# Exploring a minibinder against DsbH

The starting design is a 63-residue minibinder with two helices, and modelling finds no settled way for it to sit on its target, the disulfide bond reductase DsbH from Chlamydia pneumoniae.

Target sequence: ARRRASGENLQQTRPIAAANLQWESYAEALEHSKQDHKPICLFFTGSDWCMWCIKMQDQILQSSEFKHFAGVHLHMVEVDFPQKNHQPEEQRQKNQELKAQYKVTGFPELVFIDAEGKQLARMGFEPGGGAAYVSKVKSALKLR

Starting binder sequence: QSLRDFFMELFDIMFEERVRRETGKSVEELSSEEFQKRGREQQKLMNPFRRRVERELARLLNQ

All structures and binding effects here come from computation, and none has been measured at the bench. Each mutant is built from the best design so far and compared with it. Substitutions are always in the binder, and target residues are identified as such.

## 1. What do Q43E and R51N do?

Both positions lie in helix 2, with no reliable contacts to assign.

Prediction: The mutant scores below the starting design, which stays. Its placement remains uncertain, so contacts cannot explain the drop.

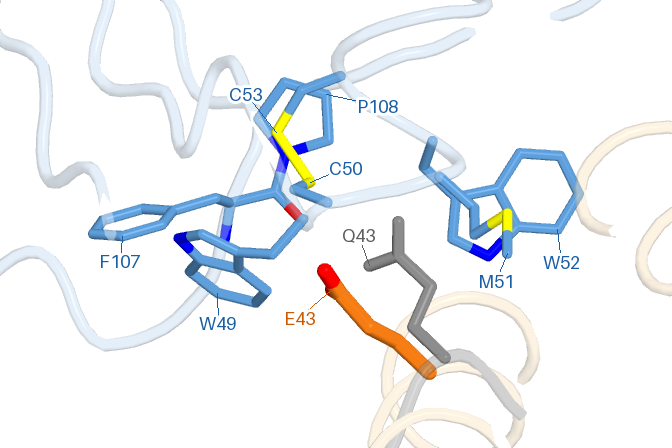
Q43E near target W49, M51 and W52, with the old side chain gray, the new one orange and target residues blue. The close-ups each come from a single predicted structure, whose polar contacts are dashed; the discussion ignores those that don't recur across predictions.

## 2. What about R4N with R50L?

Each helix loses an arginine, neither with an established partner.

Prediction: The pair is expected to help and is carried forward. The binder now has a defined position, with L50 against target M51 and N4 grazing target M51 and I54. Leucine plausibly suits the nonpolar methionine, though neither substitution is tested alone.

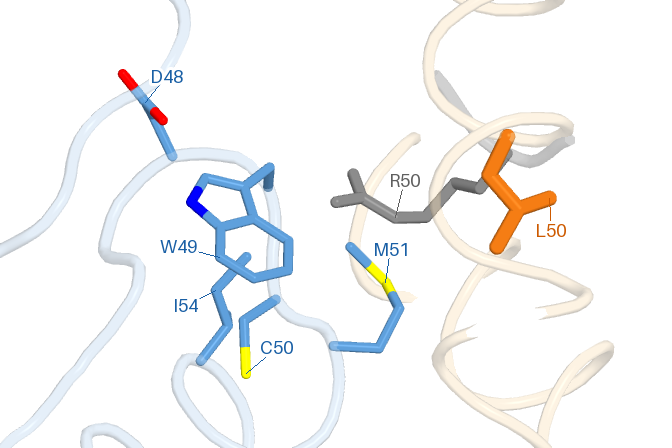
R50L beside target W49 and M51.

## 3. How does S32H fare?

S32, in helix 2, brushes target E126.

Prediction: It scores far below the best design so far and is dropped. The binder no longer docks reliably. Histidine is bulkier than serine, but the contacts establish no cause.

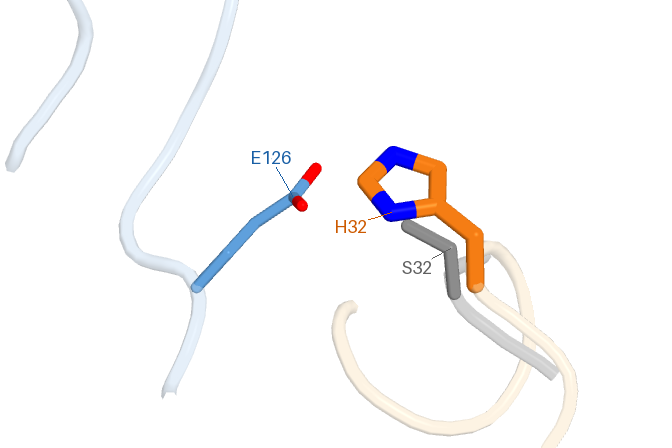
S32H next to target E126.

## 4. Does E29Q matter?

E29 sits in a binder loop and has no lasting contact with the target.

Prediction: The score is essentially unchanged, and the substitution is not kept. Q29 is also unengaged, although binder S32 gains a hydrogen bond to target E126. This loop charge seems to matter little.

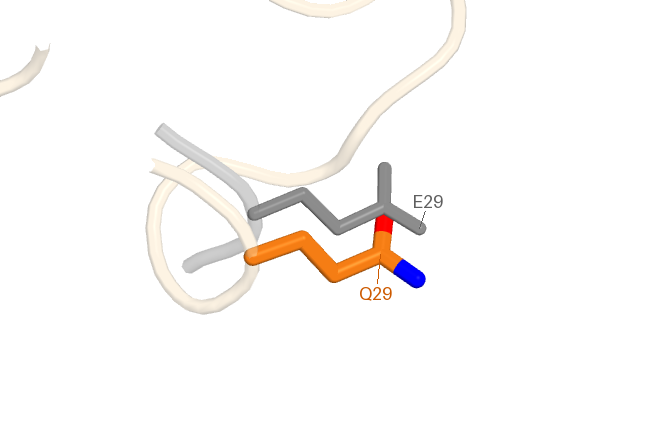
E29Q, with no target residue near enough to draw.

## 5. What follows from D12E, Q43I and E54D?

D12 in helix 1 and E54 in helix 2 form salt bridges with target K55 and K84, respectively. Q43 rests against target W52 and hydrogen-bonds to the target backbone at W52 and F107.

Prediction: This mutant underperforms in silico and is set aside. Its position becomes uncertain. Isoleucine's side chain cannot hydrogen-bond, and changing the acids' lengths may strain their salt bridges.

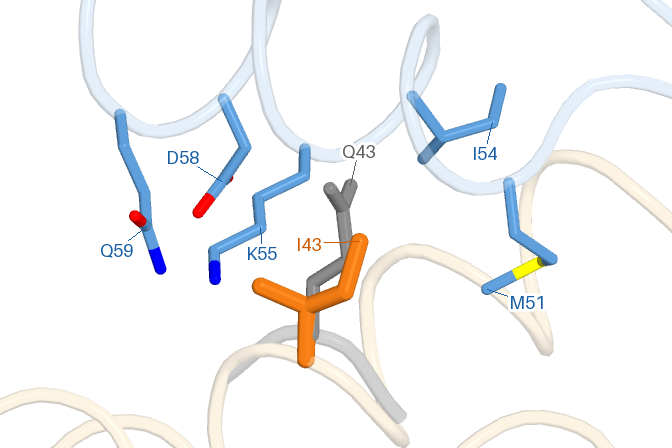
Q43I near target M51, I54 and K55, with the old binder laid onto the new pose.

## 6. What happens with N47V?

N47, in helix 2, lies against target W49.

Prediction: Valine is expected to hurt, so asparagine stays. No dependable docking remains. Valine branches close to the backbone, which may suit this helical site poorly despite the tryptophan's nonpolar surface.

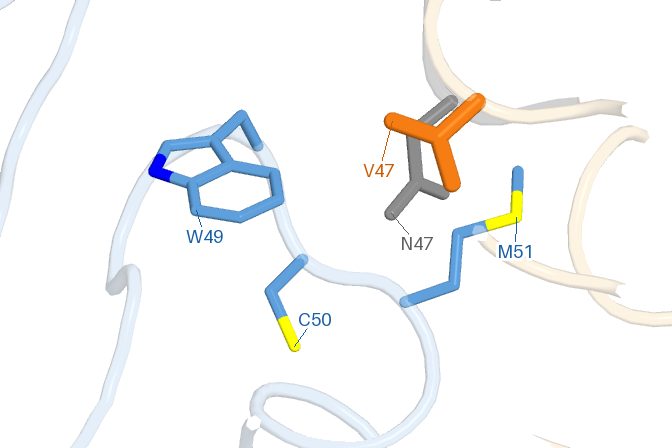
N47V beside target W49, C50 and M51.

## 7. How do Q36L, G39I and Q43T combine?

All lie in helix 2. Q36 touches target G124 and hydrogen-bonds to the backbone of target F125. G39 skims target W52, while Q43 bonds to the target backbone at W52 and F107.

Prediction: The mutant is expected to be a much weaker binder and is discarded. It has no clear placement. Losing two glutamines that reach the target backbone could be responsible, as could crowding at position 39.

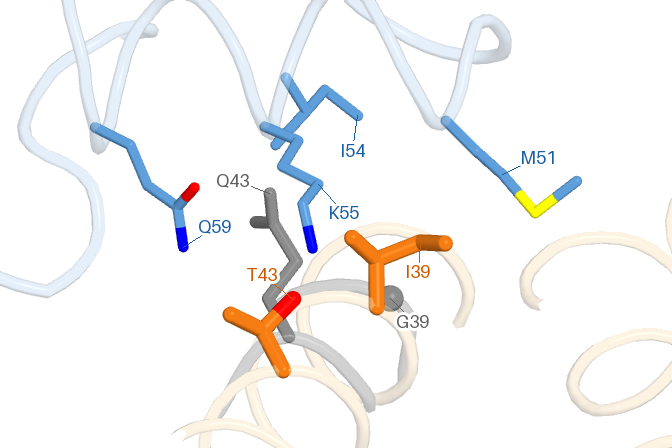
Q43T and G39I near target M51, I54 and K55, with the old binder overlaid on the new pose.

## 8. What do F7L and G39A change?

F7, in helix 1, lightly touches target M51, as G39 does target W52.

Prediction: The pair scores about level with the best design so far and is not adopted. L7 keeps the light contact, while A39 meets target W52 and hydrogen-bonds to it through the binder backbone. A small side chain apparently fits here, but added contacts need not bring a gain.

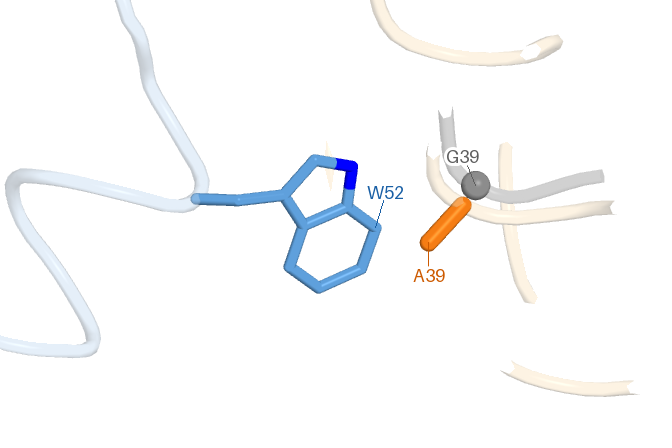
G39A beside target W52.

## 9. Where do M8Y, Q36I and N47Y lead?

M8, in helix 1, leans on target K55. Q36 engages target G124 and F125, and N47 meets target W49.

Prediction: The trio underperforms heavily in silico and is dropped. Docking becomes unreliable. Two large rings may be hard to accommodate, and position 36 again loses its hydrogen-bonding amide.

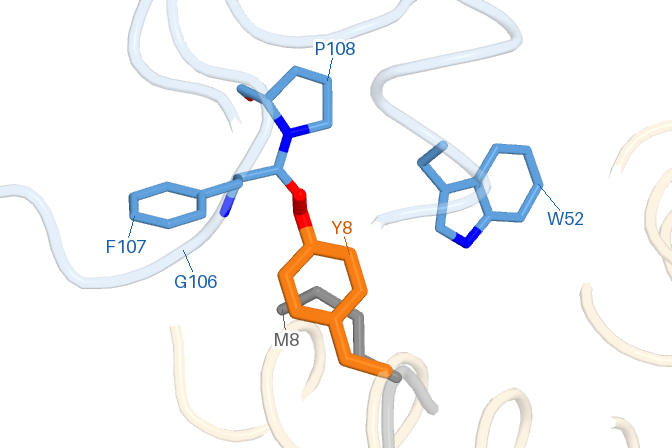
M8Y near target W52, G106 and F107, with the old binder superimposed on the new pose.

## 10. What does L50Q do?

L50, in helix 2, makes a nonpolar contact with target M51.

Prediction: Glutamine scores far above leucine and is carried forward. Q50 still touches target M51 and adds a hydrogen bond to the backbone of target W49. Binder Q43 also shifts, leaving target W52 and F107 to lie against target W49 and C50 and bond to the backbone of target M51. Glutamine probably helps by preserving the packing while bringing a polar tip to exposed backbone.

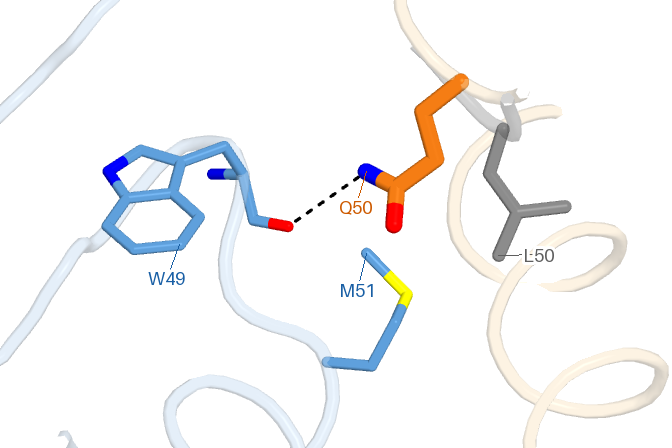
L50Q beside target W49 and M51.

## 11. What about N4R with N47R?

N4, in helix 1, grazes target M51 and I54, and N47 rests on target W49.

Prediction: The pair is expected to hurt considerably and is not kept. R47 retains target W49 and hydrogen-bonds to target Q83, but binder R4 approaches the likewise positive target R2. Binder Q43 returns to its earlier partners. Repulsion or that rearrangement may outweigh the new bond.

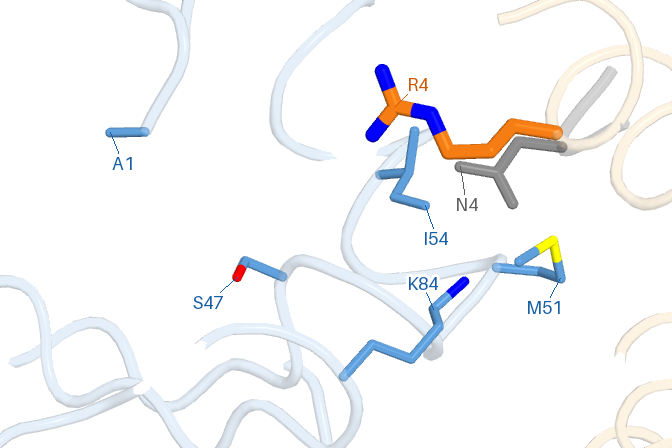
N4R near target A1, M51 and I54.

## 12. How do Q1L and F11I fare?

Q1, at the binder's tip, has no regular partner. F11, in helix 1, presses against target M51 and W52.

Prediction: The mutant scores below the best design so far, which stands. L1 stays free and I11 touches both of F11's partners, but binder F35 loses target W52. Isoleucine may fill this space less well than a broad aromatic ring.

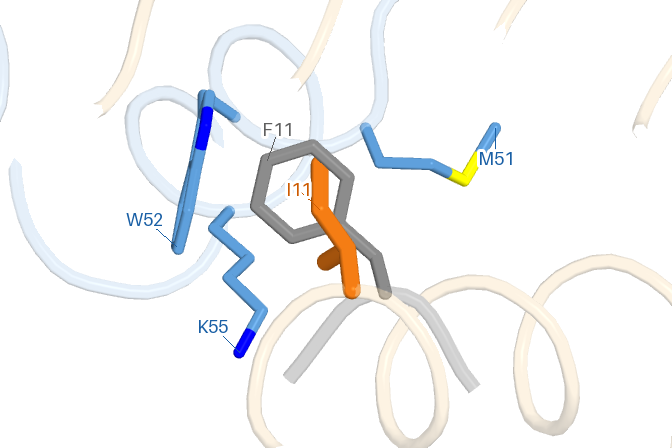
F11I beside target M51, W52 and K55.

## 13. What comes of N4R, R40H and N47R?

R40, in helix 2, contacts target G106. N4 skims target M51 and I54, and N47 touches target W49.

Prediction: This is expected to be a weaker binder and is set aside. H40 adds contact with target W52 and a bond to the backbone of target F107. R4 meets target I54 and forms a salt bridge with target D58, while R47 bonds to target Q83. Losses elsewhere may offset these gains, as binder F7, M8 and Q43 let go of target M51, K55 and W49, respectively.

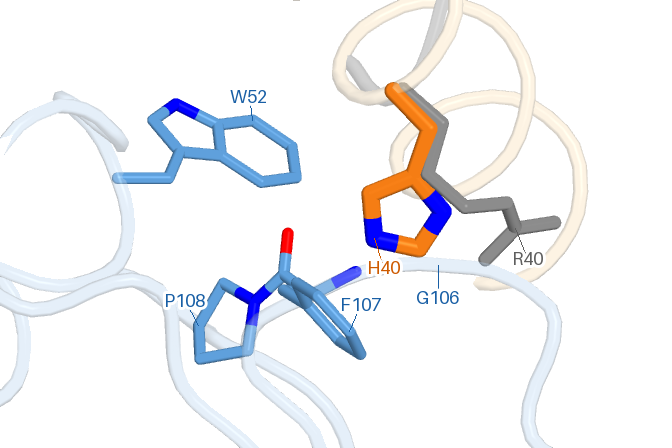
R40H among target W52, G106, F107 and P108.

## 14. What is the effect of Q50E?

Q50 touches target M51 and hydrogen-bonds to the backbone of target W49.

Prediction: The mutant probably underperforms in silico, and glutamine stays. The binder sits differently, with E50 forming a salt bridge to target K55 and a hydrogen bond to target Q59. Charged glutamate cannot donate a hydrogen bond as glutamine does, which may explain the move.

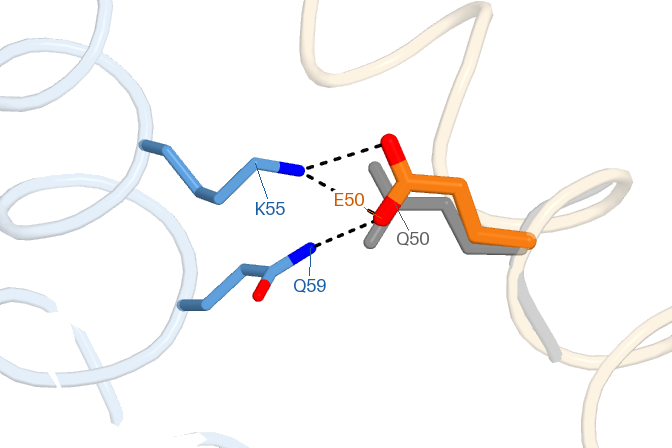
Q50E near target K55 and Q59, with the old binder laid onto the new pose.

## 15. What happens with N4W and Q43Y?

N4 brushes target M51 and I54. Q43 nestles against target W49 and C50 and bonds to the backbone of target M51.

Prediction: The pair scores far below the best design so far and is discarded. The binder loses its defined position. Tyrosine may be too large for glutamine's niche, though the tryptophan could contribute.

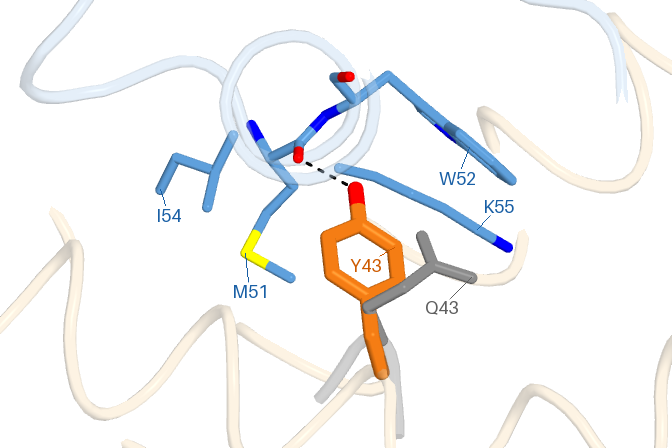
Q43Y near target M51, W52 and K55, with the old binder overlaid on the new pose.

## 16. How do N4R, R40H and K44R combine?

N4 lightly contacts target M51 and I54, R40 meets target G106, and K44, in helix 2, has no consistent partner.

Prediction: The mutant outperforms the best design so far in silico, and all three substitutions are kept. R4 lies against target I54, and R44 remains free. H40 fits against target W52 and G106 and hydrogen-bonds to the backbone of target F107. Unlike in mutant 13, binder F7, M8 and Q43 keep their partners, which may let the new contacts pay off.

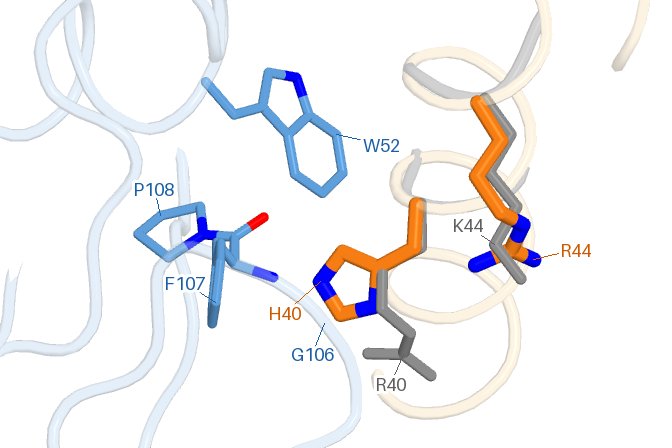
R40H and K44R, shown with target W52, G106 and F107.

## 17. What do E17K, Q42H and N47R change?

Neither E17 in helix 1 nor Q42 in helix 2 steadily touches the target. N47 lies on target W49.

Prediction: Little change is expected, and none is adopted. K17 and H42 stay unengaged. R47 again keeps target W49 and bonds to target Q83, while binder H40 loses target W52. Arginine at 47 thus seems tolerable in this setting, without an evident benefit.

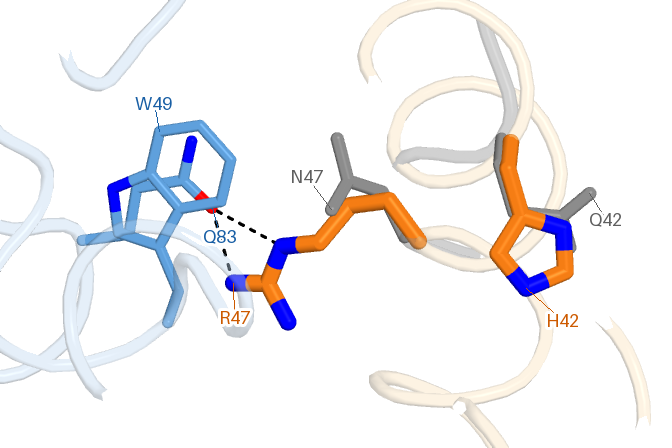
N47R and Q42H, shown with target W49 and Q83.

## 18. Where do H40R and Q50E lead?

H40 touches target W52 and G106 and bonds to the target backbone at F107. Q50 bonds to it at W49.

Prediction: A much weaker binder is expected, so both are dropped. No reliable placement survives. Giving up two backbone hydrogen bonds at once is a plausible cause.

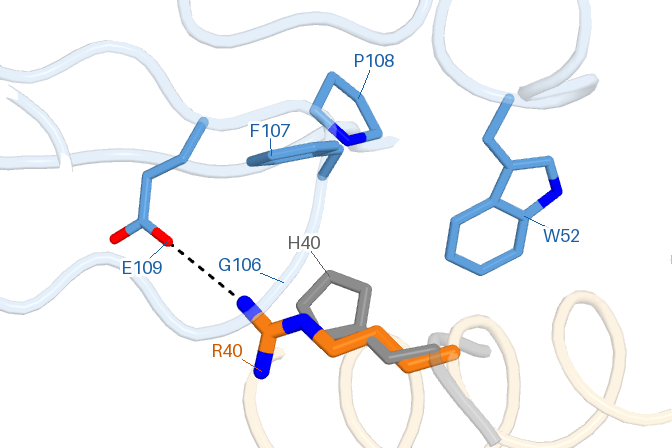
H40R near target W52, G106 and F107.

## 19. What about M8L, S32H and Q50Y?

M8 rests against target I54 and K55, S32 grazes target E126, and Q50 bonds to the backbone of target W49.

Prediction: The mutant roughly ties with the best design so far and is not kept. L8 contacts target M51 and I54, H32 hydrogen-bonds to target E126, and Y50 lies against target W49 and M51. The new contacts may compensate for the lost backbone bond. S32H, so costly in mutant 3, appears to depend on the surrounding sequence.

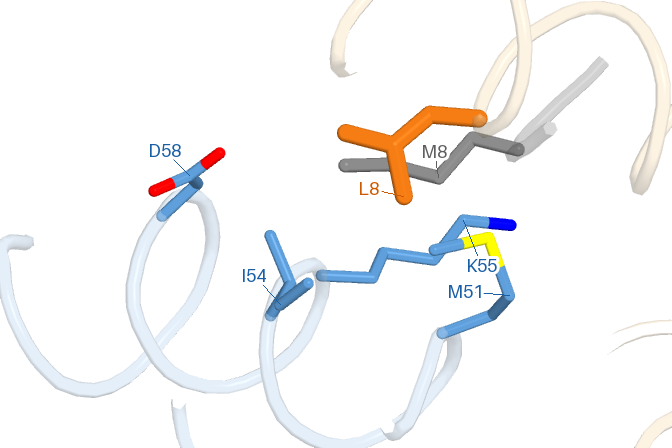
M8L beside target M51, I54 and K55.

## The resulting design

Mutant 16 is the best overall. It scores far above the start and has a confidently predicted interface. Its net substitutions are R40H, K44R and R50Q, since position 4 has returned to arginine.

Final binder sequence: QSLRDFFMELFDIMFEERVRRETGKSVEELSSEEFQKRGHEQQRLMNPFQRRVERELARLLNQ

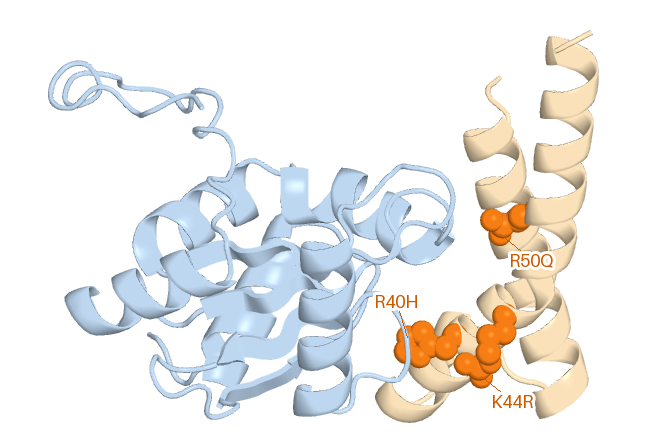
The final complex, with the target pale blue, the binder pale orange and side chains that differ from the start as orange spheres.

## What DsbH wants from a binder

The predictions favor nonpolar cover for target M51, W52 and I54. Binder F7, M8, F11 and F15 supply it from helix 1, assisted by R4, while F35 in helix 2 spans target W52, F125 and P127. Acids at binder positions 12 and 54 pair with target K55 and K84, although neither is tested alone.

Along helix 2, the predictions favor polar side chains that reach the target's backbone: Q36 to target F125, H40 to target F107, Q43 to target M51 and Q50 to target W49. Glutamine at 50 has the clearest support, with a large predicted gain from a single substitution. Asparagine at 47 suits the contact with target W49, and no mutant replacing it comes out ahead.

They argue against valine at 47, probably against glutamate at 50, and against replacing Q36 or Q43 or losing the ring at 11, though those last three lessons come from combined substitutions. New contacts look most useful when the existing ones stay in place.